Side chains at the interface of a nanobody and a nucleotidyltransferase

An arginine at the end of a glycine-rich stretch is the landmark of this site on a nucleotidyltransferase family protein from Ectothiorhodospiraceae. The binder is a 121-residue nanobody. All structures and outcomes here are computed predictions, and none comes from an experiment.

Target sequence: MKVAGVLPAAGRSTRMGAINKLVDPLAALTGHQALVRRVAKEMIDAALYPIVAVTGFEAERVEGALQGLDLRIVHNEDYQEGMGASLRCAFAALPEDIDAAIVCLGDMPLIRVRHIERIRAAFDPSRGREICVPVFDGRRGNPVLFSKRFFPKMAALGGDIGGRGLLERYEEFVFERAMDDAATLVDIDSPEDIARPQATDAAGMRQIRQPPMDDGGRR

Starting nanobody: QVQLQESGGGLVQAGGSLRLSCAASGRTLSDKEMGWFRQAPGKEREFVAAIILRSGTTNYADSVKGRFTISRDNAKNTVYLQMNSLKPEDTAVYYCAADEYFRTFGTMKFWGQGTQVTVSS

A model of the two together, with the target as the first chain:
Amino acid sequence: MKVAGVLPAAGRSTRMGAINKLVDPLAALTGHQALVRRVAKEMIDAALYPIVAVTGFEAERVEGALQGLDLRIVHNEDYQEGMGASLRCAFAALPEDIDAAIVCLGDMPLIRVRHIERIRAAFDPSRGREICVPVFDGRRGNPVLFSKRFFPKMAALGGDIGGRGLLERYEEFVFERAMDDAATLVDIDSPEDIARPQATDAAGMRQIRQPPMDDGGRR
Amino acid sequence: QVQLQESGGGLVQAGGSLRLSCAASGRTLSDKEMGWFRQAPGKEREFVAAIILRSGTTNYADSVKGRFTISRDNAKNTVYLQMNSLKPEDTAVYYCAADEYFRTFGTMKFWGQGTQVTVSS
């Protein structure tokens, strides 16, 4: 089974005021490495191939952060039209012999190779497991695997269909993969999220903590 | 963090109408999908309707198609649910929910507190 990676990095899902969370230093989360580069390396280590990264906003910075990685960069000049245009661009660049793709969001700091591998291993079209979605604590998250039959649908997200509508319409193809930590539920939404890295791979003992009620200190 | 506030619930006779509102505040979600879910006593929460804010594209549960209409006012960061031809089985707490459309695989990240709709026979 040939499983590709799709990394939308065109900027819309990653905006956070003046900070570009994909490429700006996030020392508390990644130290010296751009977040988009860390996510891409986890995808490579999970043996996703090819990996298509889509650039748009601040494309030169994003491409610089991905320099030297074995992935294909596709620039979407229409990135201002929304995530749908970037997904269409990415899926159009996939080779025709790909059986599935995993869409990995660049703003998820706690996703590791083991999470991606667990989703990849769930793919089984012979058993109707063609949309593989992670679940932790009763909640569906990301990344999500889509069989090639859904590639046109993925390119239409934001236009004709949302993610929820896709899974509802095709629920007979959906397989929920249980996860052992909350990493699949955590993204960077605000500056406060940068200061609170929570996940650990060891035993899954740490959980995402509730935000402080009053955070008067800097982190 | 996005905060969602529902309003417009209440008591109505079967065959009547109600309009629910959901105002979003806090950080702006890019590429949002917003919608409504409901939970009747003793039942699991179920999907009612959703709208993709950028495109205006809507999706409805089969049980409400033709009777309910979801709409948006992006300038006010508000979505509406117009509920017509109400039936007693529409009685539930109605929740507004939101997330980015490519993250909404069966679950929304942000939820309102809910508003009660009661339809008397």

Numbering is sequential along each chain and follows no antibody scheme. The arginine is target Arg164, which initially lies against the binder's framework residues Phe37 and Phe47 and against Thr104 of CDR3. Every mutation is in the binder, and each trial is made from and compared with the reference, the best design so far.

1. The predicted effect on binding of isoleucine in place of Thr107 and tryptophan in place of Phe110 is a large reduction. Both CDR3 residues are peripheral in the reference, where Thr107 brushes target Arg139 and Arg140, and Phe110 grazes target Asp189. The variant cannot be placed reliably on the target. Added bulk may disturb the loop, but such light contacts do not explain the loss.

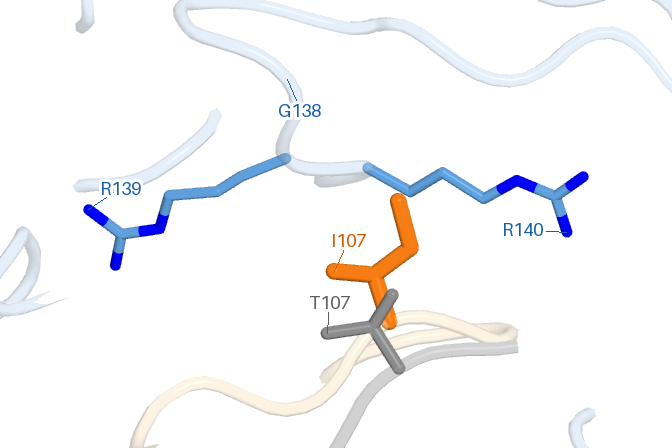
Isoleucine in place of Thr107, with the old side chain gray, the new one orange, and target Gly138, Arg139 and Arg140 blue. In every panel, a dashed line is a polar contact in that particular model; only those that persist from model to model count as bonds in the text.

2. With tyrosine in place of Ile52 and glutamate in place of Arg54, the interface is expected to become much weaker. In the reference's CDR2, Ile52 rests against target Gly158 and Ile161, and Arg54 against target Glu81. No dependable pose emerges for the variant. Tyrosine may crowd the target's glycine-rich loop, or the new carboxylate may repel Glu81.

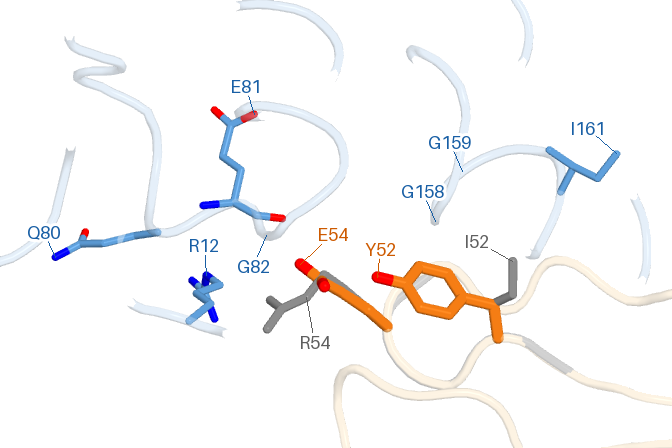
Tyrosine in place of Ile52 and glutamate in place of Arg54, overlaid on the reference pose near target Glu81, Gly158 and Ile161.

3. Alanine in place of Arg54, with threonine in place of Phe105, is predicted to destabilize the complex severely. Phe105 of CDR3 ordinarily meets target Val144, Phe146, Gly163 and Leu167, a largely hydrophobic patch that a small, polar threonine probably cannot cover. The variant's position is uncertain, however, and shortening the side chain that lay against target Glu81 may also contribute.

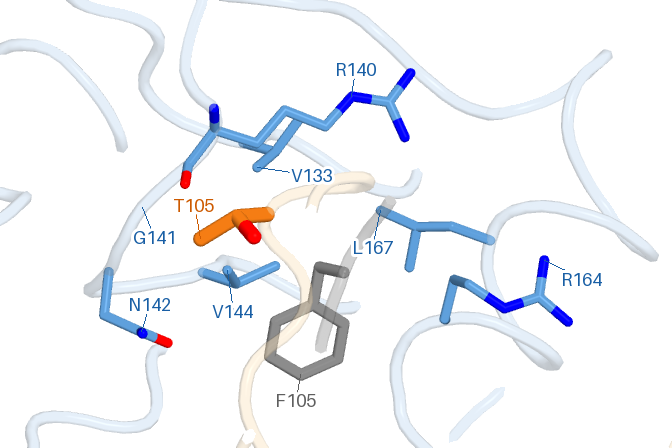
Threonine in place of Phe105, overlaid on the reference pose near target Val133, Val144 and Leu167.

4. The modelled interaction suffers greatly with histidine in place of Tyr101 and glutamate in place of Lys109, both in CDR3. Tyr101 hydrogen-bonds to the target backbone at Met83 and Gly84 and leans on Leu157 and Gly158, while Lys109 forms a salt bridge with target Asp187. The variant finds no convincing pose. Charge reversal beside that aspartate is a plausible cause, though it cannot be separated from the ring change.

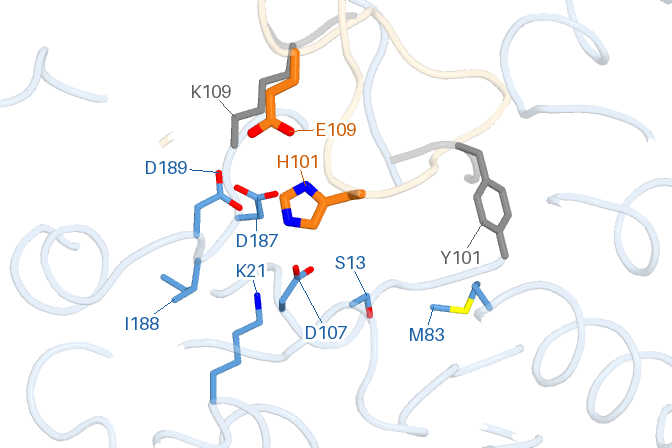
Histidine in place of Tyr101 and glutamate in place of Lys109, overlaid on the reference pose near target Met83 and Asp187.

5. Carrying tyrosine in place of Arg54 and valine in place of Thr104, the binder is predicted to bind far worse than the reference. Thr104 hydrogen-bonds to the backbone of target Gly163 and Arg164, and valine has a similar shape but no hydroxyl. That difference may matter, but Arg54 is also replaced beside target Glu81, and there is no trustworthy structure to apportion the loss.

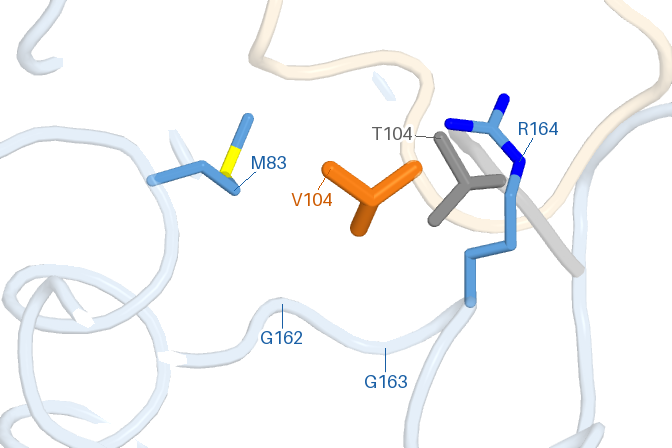
Valine in place of Thr104, near target Gly162, Gly163 and Arg164.

6. The binder takes alanine in place of Tyr101 and arginine in place of Gly106, and predicted binding is enhanced. Alanine gives up the tyrosine's hydrogen bonds and packing. Where Gly106 only skimmed the target, arginine lies against target Gly141 and forms a salt bridge with Asp187. The pose shifts: binder Ala50, Asn59 and Tyr95 gain packing against target Arg164, Gly165 and Ile208 respectively, while binder Phe37 leaves Arg164, and Ile52 and Ser55 leave target Gly158. The new charge pair may outweigh the lost ring, although neither mutation is tested alone. Both pass into the new reference.

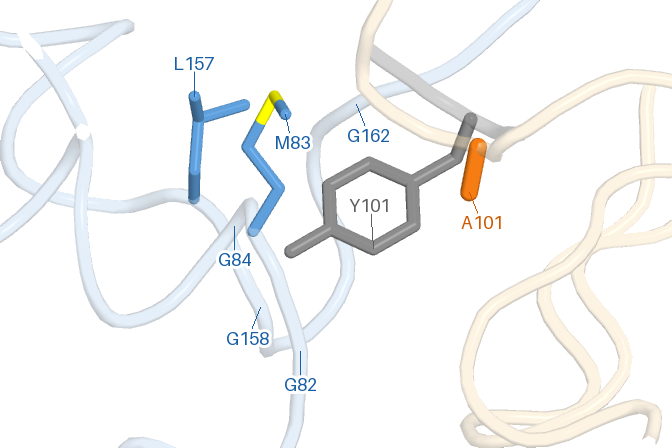
Alanine in place of Tyr101, near target Met83, Gly84, Leu157 and Gly158.

7. The computed effect of isoleucine in place of Thr28 and tyrosine in place of Ala101 is an improvement in binding. Position 28 in CDR1 makes no lasting target contact with either side chain. The returning tyrosine again hydrogen-bonds to the backbone of target Met83 and Gly84 and sits against Leu157 and Gly158. Binder Glu33 also engages target Gly162 and Gly163, and Ile52 regains Gly158. The contacts suggest that tyrosine's reach and hydroxyl are responsible, without excluding a contribution from isoleucine. Both are carried forward.

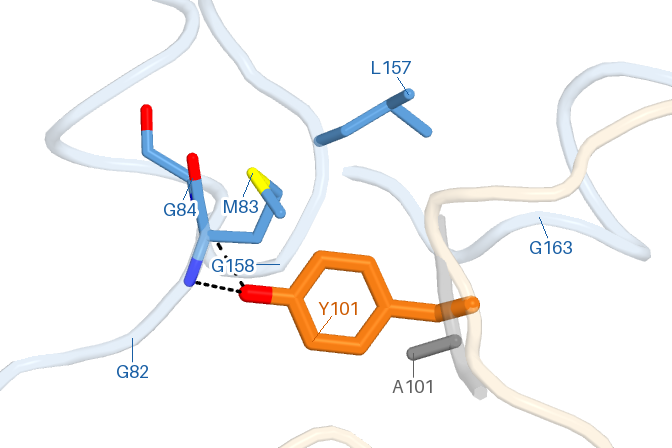
Tyrosine in place of Ala101, near target Met83, Gly84, Leu157 and Gly158.

8. With valine in place of Phe102 and asparagine in place of Thr104, the interface is expected to weaken sharply. In this reference, Phe102 of CDR3 covers target Met83 and Leu105, and Thr104 nestles against target Leu157, Gly163 and Leu166. The variant has no reliable placement. Valine may be too short for its hydrophobic neighbours, and asparagine too polar for the threonine's niche.

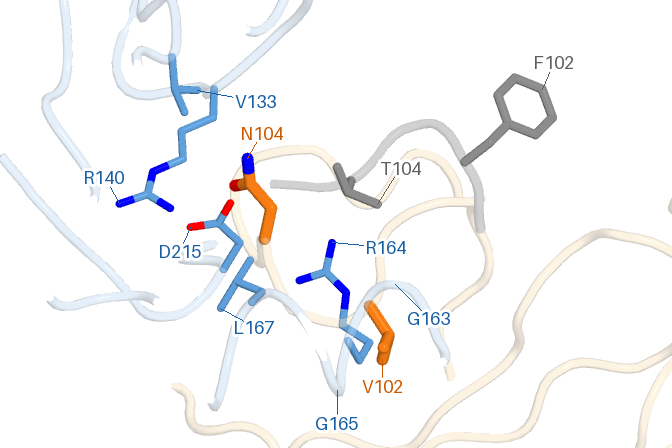
Valine in place of Phe102 and asparagine in place of Thr104, overlaid on the reference pose near target Gly163, Arg164 and Leu167.

9. Aspartate in place of Gly26, with leucine in place of Lys32, is predicted to stabilize the complex. Neither CDR1 position holds a steady contact with the target before or after, so the contacts do not explain the gain. An effect on loop shape or overall charge is possible. The variant becomes the reference.

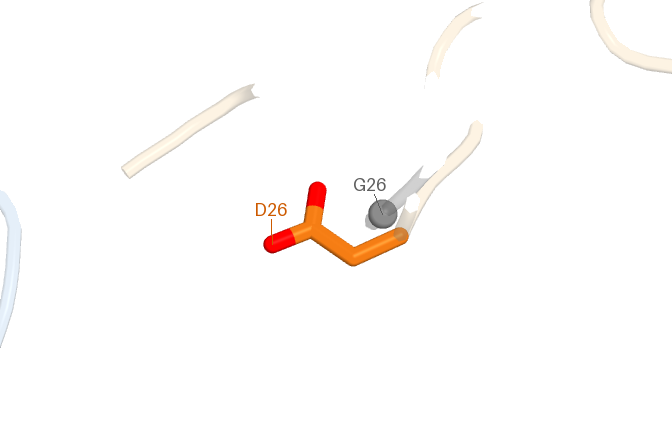
Aspartate in place of Gly26, with no target residue close enough to be drawn.

10. The predicted interaction suffers heavily with tyrosine in place of Asn59 and aspartate in place of Arg106. Position 59 in CDR2 trades packing against target Gly165 for a hydrogen bond to the backbone of Asp160. Position 106 loses its salt bridge to target Asp187 and instead meets Arg139 and Arg140, hydrogen-bonding to the latter's backbone. The binder shifts, gaining contacts with target Arg15, Gly159 and Ile161, but its Glu33 lets go of target Gly162 through Arg164. The new contacts apparently do not repay those lost.

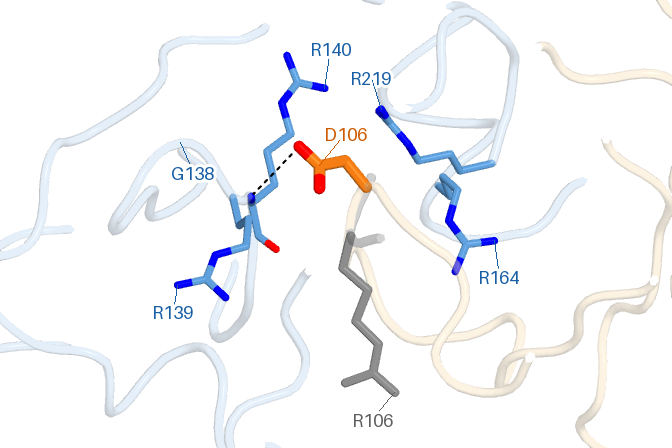
Aspartate in place of Arg106, with the old binder overlaid on the new pose near target Arg139, Arg140 and Arg164.

11. Carrying alanine in place of Glu33 and tryptophan in place of Tyr101, the binder is expected to bind much worse than the reference. Glu33 of CDR1 hydrogen-bonds to the backbone of target Gly163 and Arg164, which an alanine side chain cannot do. Tryptophan is bulkier than tyrosine and lacks its hydroxyl, so it may fit poorly by target Met83 and Gly84. With the pose unresolved, either could be responsible.

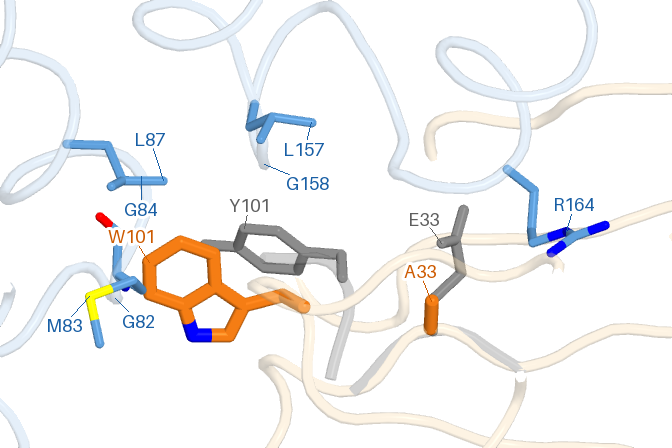
Alanine in place of Glu33 and tryptophan in place of Tyr101, overlaid on the reference pose near target Met83, Gly84 and Arg164.

12. The binder receives phenylalanine in place of Leu29 and leucine in place of Phe102, and predicted binding is impaired. Position 29 in CDR1 keeps target Arg15 but loses Thr14. Position 102 keeps target Met83 and exchanges Leu105 for Pro8 and Leu87. Elsewhere, binder Glu33 and Phe37 lose packing, while Arg54 and Arg106 gain contacts and Glu100 no longer sits near the like charge of target Asp187. Leucine seems able to occupy the hydrophobic site, but the rearranged packing may be less snug overall.

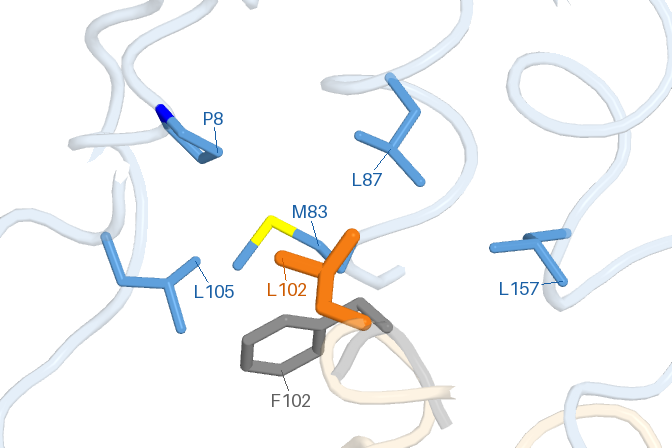
Leucine in place of Phe102, near target Pro8, Met83, Leu87 and Leu105.

13. The modelled effect of serine in place of Glu33 and asparagine in place of Thr107 is a steep reduction in binding. Thr107, peripheral at the start, now rests on target Arg139 and hydrogen-bonds to the backbone of Arg140. Asparagine may upset that geometry, and serine is probably too short to reach the target backbone as Glu33 does. The variant's own contacts cannot be established.

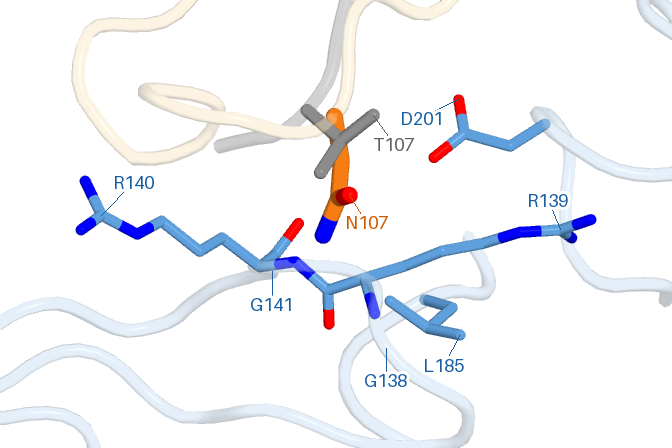
Asparagine in place of Thr107, overlaid on the reference pose near target Arg139, Arg140 and Gly141.

14. With tyrosine in place of Leu29 and glutamine in place of Glu33, the interface is predicted to become far weaker. No credible pose results. Glutamine keeps glutamate's length but loses its charge, which may make it a poorer partner for the backbone amides of target Gly163 and Arg164. Tyrosine could also be too large where Leu29 meets target Thr14 and Arg15.

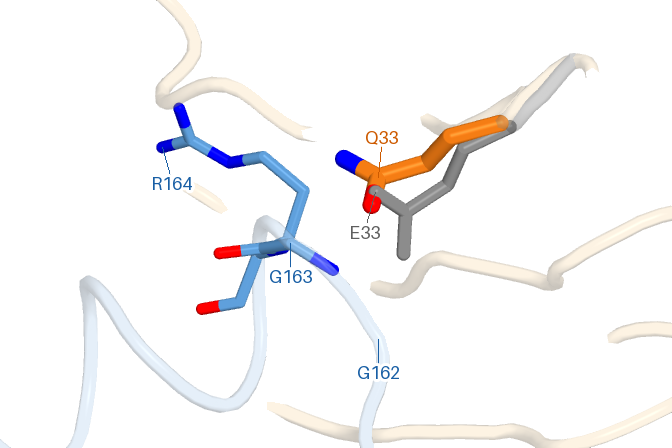
Glutamine in place of Glu33, overlaid on the reference pose near target Gly162, Gly163 and Arg164.

15. Alanine in place of Thr104, with leucine in place of Phe105, is expected to destabilize the complex greatly. In the reference, Thr104 touches target Gly163, and Phe105 sits among target Ile131, Val133, Phe146, Leu166, Leu167 and Val174. The variant cannot be positioned with confidence. Both replacements are smaller and may leave gaps, even though leucine preserves the hydrophobic character.

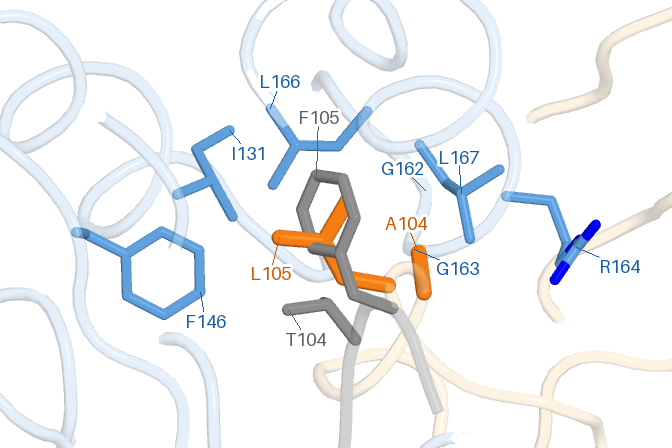
Alanine in place of Thr104 and leucine in place of Phe105, overlaid on the reference pose near target Ile131, Phe146, Gly163 and Leu167.

16. Carrying glutamine in place of Glu33 and isoleucine in place of Phe102, the binder is predicted to bind far worse than the reference. The carboxylate facing target Gly163 and Arg164 is removed, and a branched chain replaces the flat ring against target Met83 and Leu105. The pose is again uncertain. Every replacement of Glu33 accompanies a large loss, which suggests that it matters, although it never changes alone.

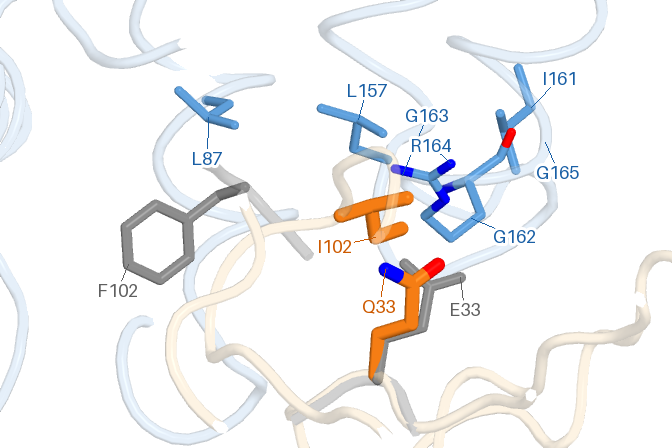
Glutamine in place of Glu33 and isoleucine in place of Phe102, overlaid on the reference pose near target Leu87, Leu157, Gly163 and Arg164.

The best design overall is that of trial 9, which is predicted to bind far better than the start. It carries aspartate in place of Gly26, isoleucine in place of Thr28, leucine in place of Lys32 and arginine in place of Gly106.

Final nanobody: QVQLQESGGGLVQAGGSLRLSCAASDRILSDLEMGWFRQAPGKEREFVAAIILRSGTTNYADSVKGRFTISRDNAKNTVYLQMNSLKPEDTAVYYCAADEYFRTFRTMKFWGQGTQVTVSS

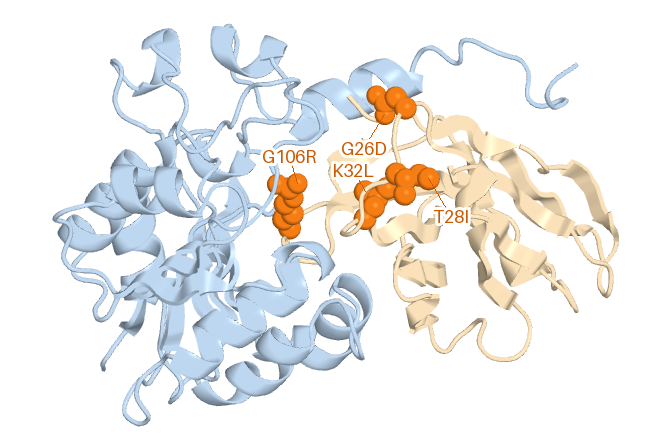
The whole final complex, with the target pale blue, the binder pale orange and the side chains that differ from the start as orange spheres.

The predictions favor a binder whose CDR3 brings aromatic rings to the target's hydrophobic surfaces: Phe102 against target Met83 and Leu105, Phe105 in the pocket around target Phe146 and Leu167, and Tyr101 reaching the backbone of target Met83 and Gly84. They also favor positive charge at binder positions 103, 106 and 109, all paired with target Asp187, with Arg103 also reaching target Asp107. Exposed target backbone appears to suit a glutamate at binder position 33, beside Gly163 and Arg164, and a threonine at 107, beside Arg140. The binder's compact Thr104 fits against target Gly163, while its Phe37, Phe47 and Met108 lie against Arg164.

The changes to avoid, on these predictions, are acids at binder positions 106 and 109, smaller side chains at 102 and 105, loss of the carboxylate at 33, and replacement of Arg54, Thr104 or Thr107. Because the mutations all come in pairs, each of these single-position preferences remains an inference.